Q: An arginine sits midway along a short strand of the target, a DNA ligase OB-like domain-containing protein, and a 64-residue minibinder is designed against that site.

The target is: MTIKALDDGTSYTKAHAHDWEDPECTLKGECQIYIKIDGIRAIRNRSGGVWSRNSKPLPHLNHLNFKDAEIFRNSWNETSSILGSNAAPAVPLTQENVYELSDGAIDERLYLGRATNPSNENLHNLMLKMLKLGHEGLIVRCKDKKGRILWWKIVPYKYADVKVTGFKEGTNKNKGKCGSIATNYGSAGSMVADCLQDHGIEGDSNIREWLWKHRHELIGKIIQVRYREVTEAGKFRFPSLVRLRTDKSEESLD

The starting binder is: DPEAELRRFIATDYPDIEILSIRANASDNPNIIFVVRARLADGRAATMYIYNTGEVIILPDGRL

The predicted pose of the binder on its target:
Amino acid sequence: MTIKALDDGTSYTKAHAHDWEDPECTLKGECQIYIKIDGIRAIRNRSGGVWSRNSKPLPHLNHLNFKDAEIFRNSWNETSSILGSNAAPAVPLTQENVYELSDGAIDERLYLGRATNPSNENLHNLMLKMLKLGHEGLIVRCKDKKGRILWWKIVPYKYADVKVTGFKEGTNKNKGKCGSIATNYGSAGSMVADCLQDHGIEGDSNIREWLWKHRHELIGKIIQVRYREVTEAGKFRFPSLVRLRTDKSEESLD
Amino acid sequence: DPEAELRRFIATDYPDIEILSIRANASDNPNIIFVVRARLADGRAATMYIYNTGEVIILPDGRL
Repeated sequence: MTIKALDDGTSYTKAHAHDWEDPECTLKGECQIYIKIDGIRAIRNRSGGVWSRNSKPLPHLNHLNFKDAEIFRNSWNETSSILGSNAAPAVPLTQENVYELSDGAIDERLYLGRATNPSNENLHNLMLKMLKLGHEGLIVRCKDKKGRILWWKIVPYKYADVKVTGFKEGTNKNKGKCGSIATNYGSAGSMVADCLQDHGIEGDSNIREWLWKHRHELIGKIIQVRYREVTEAGKFRFPSLVRLRTDKSEESLD
Repeated sequence: DPEAELRRFIATDYPDIEILSIRANASDNPNIIFVVRARLADGRAATMYIYNTGEVIILPDGRL
């Protein structure tokens, strides 16, 4: 379970990122499946004020009854505009716009279904159906082996074409091979299984060996990475090498 | 009898679900061996998808 805190130390639950292409990320046991609504996370601090995850005040929510919620009205754009404006909205937000997340529970209006040993493929397909309906993806609520409640977010990957700035040698089984590829947006320590398919290289060990052997000629070249999110410092979280972009000379972050 | 075995499995592992109907091989996906029409404890109609791998997915009707 990932616990995060506001600047005043008020804690809240953050979902773990699920990688539907990683067999080791496969969820086991009984799971509850929820819609991940595309709203704004709002958390009431110890002083009773409402704040975003970036510790920005959200005073238009102060009158509403909740501890931790996703706020949503019609669309992300509308919700974000209301919460980001100093002016009070013409139609105030109400409890209907509050999707509670308090105490590790998920608002039952977001409930989609349940599963036993859900396959990565089926979770991915459910995620795609949610995207077609305009939602962000899924939240899957499971218990670990110790009975602790875990939240998993299943959302599409984001992609970027970025310049290689360096390499770091691996450790242990990857000694003498590529450990990670450095970029201005962080280091990619994971390699997608088919990232060197165009070069006839298969298998994680062979991929890392090839990258290490060719590292000097790859510095300055463009690679495609995939990632979950961007940190507050502007770095990719969990970037993975997707492929080489020998056809490109410039970065693209879209 | 595969249907009788499925009914016992559901009664044991999903005692909160009322079975309305069971249909074998009723999906375009060959990995889904049974499609079960069900009623949840809260009264909502749902569909259970039983996979040859032991995966079970249960979705209230009308959510998708």

How do they meet?

A: The binder's fourth strand pairs with the target strand carrying that arginine, R114. Residues numbered above 100 here are the target's, and the rest are the binder's. Every structure and outcome comes from prediction, with no binding measured. Each candidate is compared with the incumbent, the best design so far.

Q: What does E to L at position 55 do?

A: Predicted affinity falls. E55, on the fourth strand, lies against P118 and hydrogen-bonds to S119 and N122. Leucine cannot form those bonds, which may be why the candidate has no reliable placement.

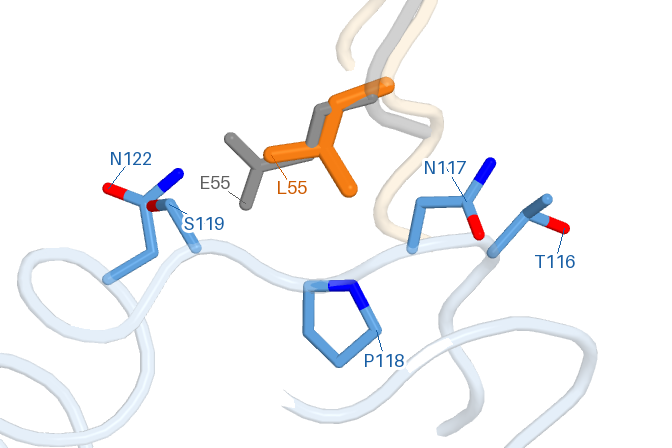
E to L at position 55 near S119 and N122, overlaid on the earlier pose, with the old side chain gray, the new orange and target residues blue. Here and below, any dashes link polar atoms that lie close in one sampled model; the text follows the consensus of the predictions, so the two can differ.

Q: And Y to T at position 51?

A: The swap is predicted to be deleterious. From the third strand, Y51 rests against N122 and hydrogen-bonds to it. Threonine is probably too short to reach, and the binding mode becomes uncertain.

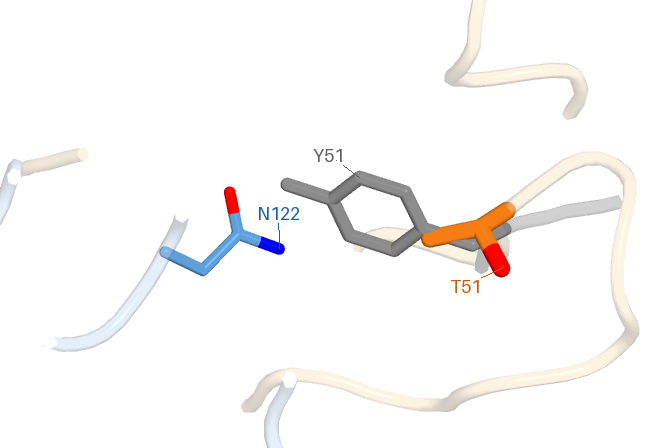
Y to T at position 51 near N122, overlaid on the earlier pose.

Q: What about N to K at position 31?

A: Predicted affinity rises, and this candidate becomes the incumbent. The loop asparagine has no consistent partner, whereas lysine just grazes E121. Opposite charges may help even at that distance.

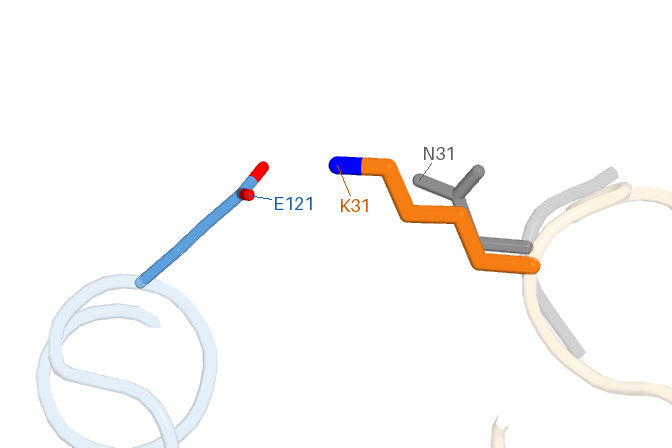
N to K at position 31, with E121.

Q: How do P to V at position 60 and R to K at position 63 fare together?

A: Predicted affinity rises sharply, and both are carried forward. V60 keeps proline's contacts with Y111 and L112 and adds a backbone hydrogen bond to L112. Valine has the amide hydrogen that proline lacks, so it plausibly extends the strand pairing. K63, in the terminal loop, still lies against L112 and bonds to the R109 backbone, but loses arginine's bond to the Y111 backbone. Elsewhere, R44 gains a salt bridge with E108, and I57 settles against N122. Neither swap can be credited alone.

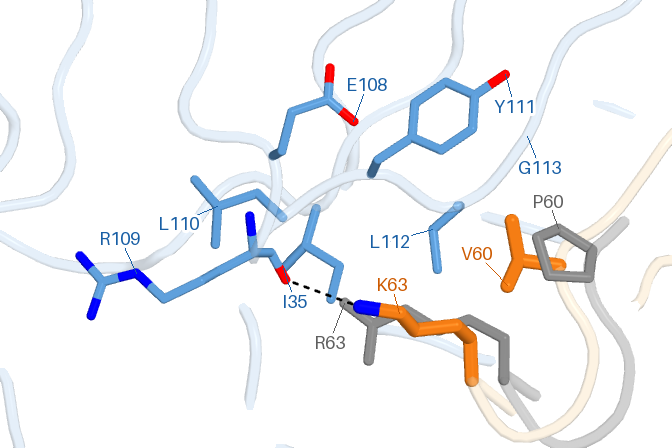
P to V at position 60 and R to K at position 63, with R109, Y111 and L112.

Q: What follows from D to S at position 16?

A: A steep fall in predicted affinity. The loop residue D16 forms a salt bridge with R114. Serine is uncharged, and no dependable arrangement emerges, suggesting that the charge pair helps anchor the binder.

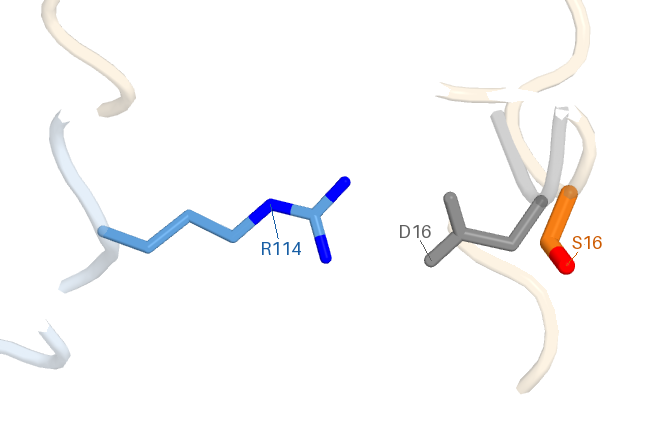
D to S at position 16 near R114, overlaid on the earlier pose.

Q: And K to N at position 63?

A: It is predicted to be strongly deleterious, and the placement becomes doubtful. Asparagine is probably too short to lie along L112 while reaching the R109 backbone, as lysine does.

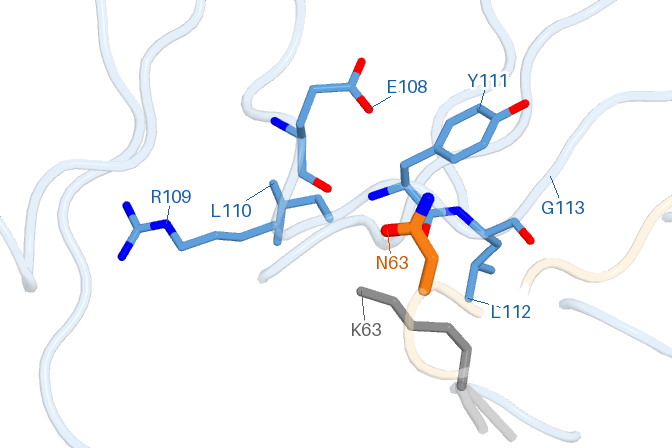
K to N at position 63 near R109 and L112, overlaid on the earlier pose.

Q: What about K to N at position 31 with R to T at position 44?

A: Predicted affinity falls a long way. In the incumbent, K31 now forms a salt bridge with E121, as R44 does with E108 from the third strand. Both positive charges go, and the complex is no longer modelled reliably. Each swap's share is unknown.

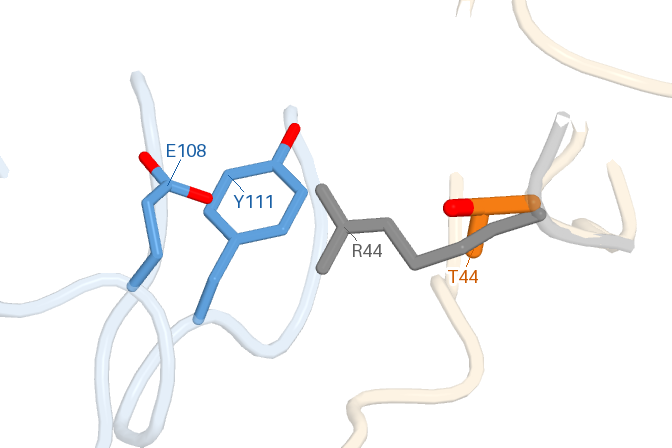
R to T at position 44 near E108 and Y111, overlaid on the earlier pose.

Q: How about N to D at position 29 with G to R at position 54?

A: The pair is predicted to be beneficial and joins the incumbent. Loop position 29 has no lasting target contact either way, and R54, on the fourth strand, only brushes T116 where glycine had no partner. These contacts do not explain the gain.

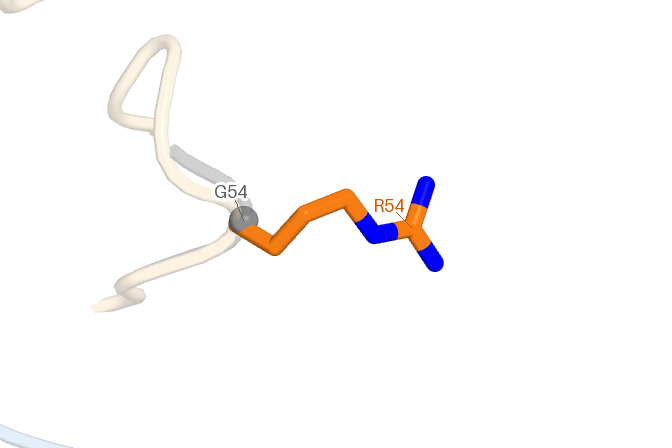
G to R at position 54, with no target residue near enough to draw.

Q: What do D to Q at position 16 and L to F at position 59 do?

A: Predicted affinity falls heavily. Q16 gives up the salt bridge with R114. On the fourth strand, F59 rests against L126 as leucine does, but Y51 loses its hydrogen bond to N122, while I57 gains contact with A115. The bulkier ring may shift the strand.

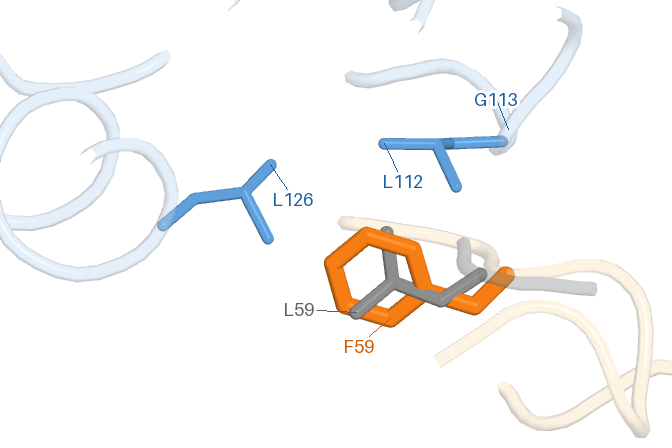
L to F at position 59, with L112, G113 and L126.

Q: And L to I at position 59?

A: That is predicted to be neutral, so L59 stays. Isoleucine touches L112 as well as L126, but the hydrogen bond from Y51 to N122 and the backbone bond between V56 and T116 disappear. Gain and loss may cancel.

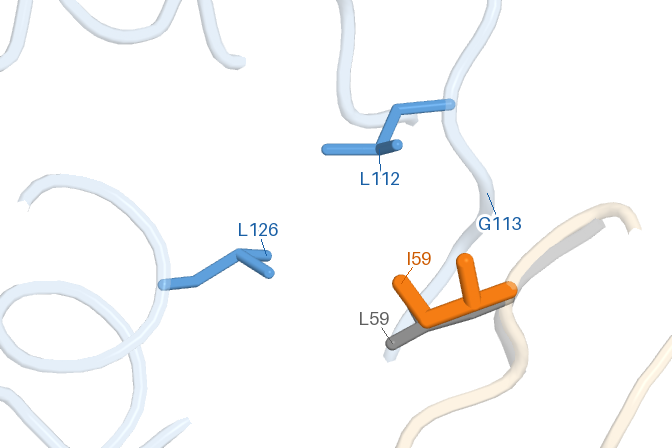
L to I at position 59, with L112, G113 and L126.

Q: What happens with Y to L at position 14?

A: Predicted affinity falls. The loop tyrosine lies against R114 and hydrogen-bonds to T116, whereas leucine has no hydroxyl and scarcely reaches R114. Y51 also loses its bond to N122, and D42 comes near the similarly charged E108, which may add to the cost.

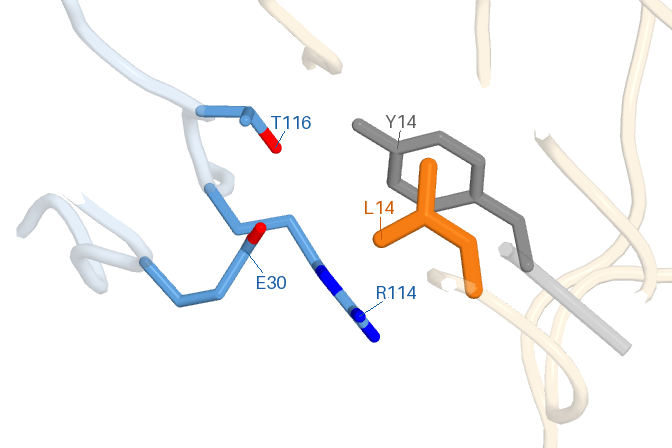
Y to L at position 14, with R114 and T116.

Q: And I to A at position 58?

A: The predicted effect is severely deleterious. I58 pairs with R114 through the backbone and also nestles against it. Alanine could still make the backbone bond, yet the binding mode is unresolved, so isoleucine's bulk and preference for strands probably matter.

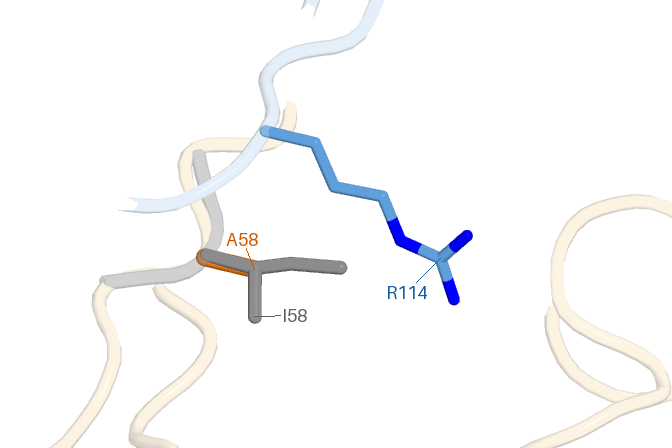
I to A at position 58, with R114.

Q: What about Y to F at position 51 with E to M at position 55?

A: Predicted affinity falls sharply. F51 stays against N122, and M55 covers N117, P118, S119 and N122, but both positions lose their hydrogen bonds. Similar shape apparently cannot replace polar groups on this patch.

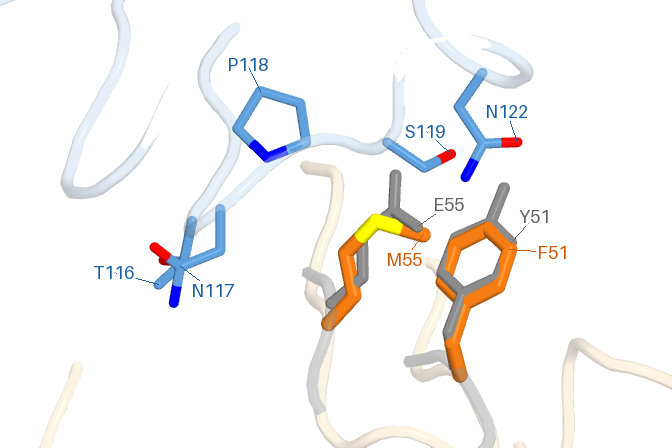
Y to F at position 51 and E to M at position 55, with P118, S119 and N122.

Q: What does D to Q at position 16 do alone?

A: It is predicted to be deleterious. Glutamine, uncharged like serine, forms no salt bridge with R114. The loss is smaller than when F59 accompanies it, implying that phenylalanine adds its own cost there.

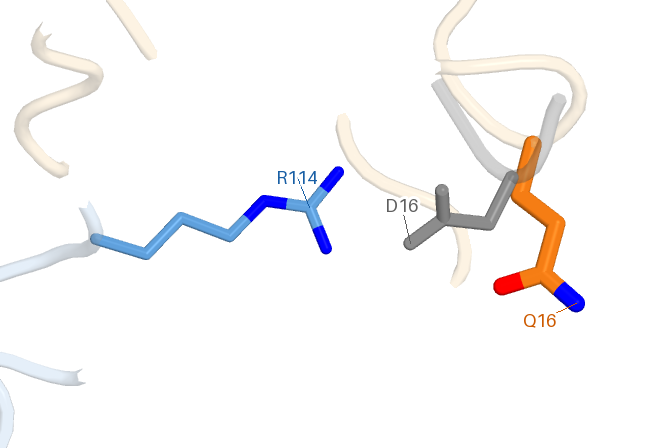
D to Q at position 16, with R114.

Q: And R to S at position 44 with K to Q at position 63?

A: Predicted affinity falls. S44 loses the salt bridge with E108. Q63 remains against L112 but bonds to the backbone of Y111 instead of R109. The loss is milder than with N63, perhaps because glutamine is longer, though the two swaps are not separated.

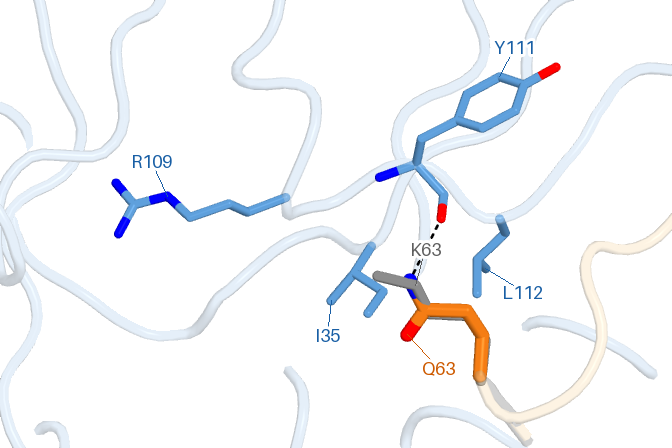
K to Q at position 63, with R109, Y111 and L112.

Q: How do Y to L at position 51 and E to A at position 55 fare?

A: Together they are predicted to be deleterious. L51 only skims N122, and A55 hardly reaches T116 and N117, so the hydrogen bonds again vanish. The contacts do not explain why this costs less than F51 with M55.

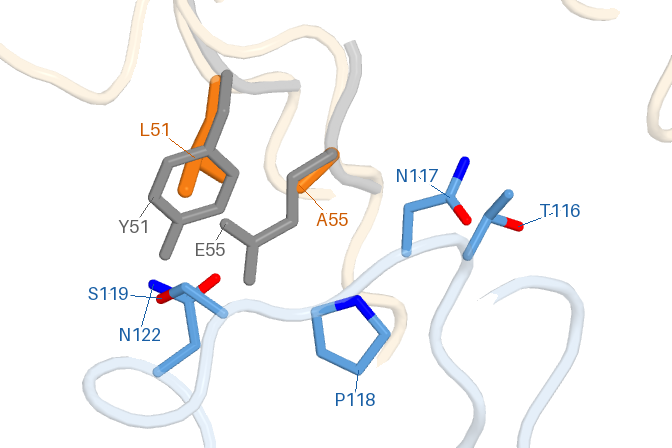
Y to L at position 51 and E to A at position 55, with T116, N117 and N122.

Q: Which design is best overall?

A: The incumbent carrying D29, K31, R54, V60 and K63. Its predicted affinity is far above the start's, and its interface is modelled with confidence.

Its sequence is: DPEAELRRFIATDYPDIEILSIRANASDDPKIIFVVRARLADGRAATMYIYNTREVIILVDGKL

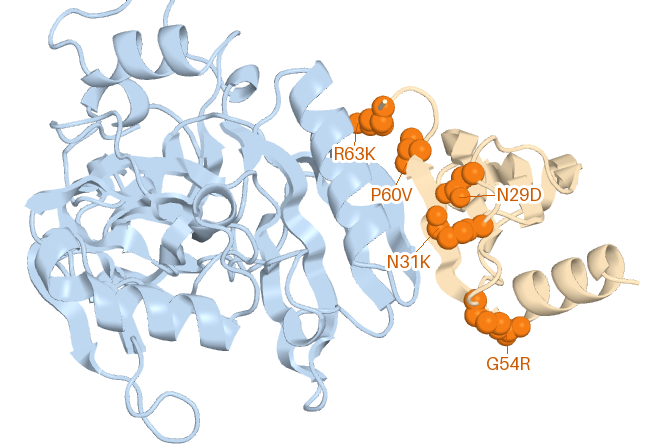
The final complex, with the target pale blue, the binder pale orange and side chains that differ from the start as orange spheres.

Q: What does this target want from a binder?

A: The predictions favor a strand whose positions 56, 58 and 60 pair with the backbone of T116, R114 and L112, with a bulky hydrophobic side chain at 58 and leucine or isoleucine at 59. R114 is best met by a negative charge at 16 and tyrosine at 14. The patch around S119 and N122 prefers the hydrogen bonds of Y51 and E55. Lysine suits 63, and positive charges at 31 and 44 appear to complement E121 and E108, though the K31 contact is not consistent. The predictions argue against neutralizing 16, shortening 58 or 63, replacing the polar groups at 14, 51 and 55 with hydrophobic ones, and probably putting an aromatic ring at 59.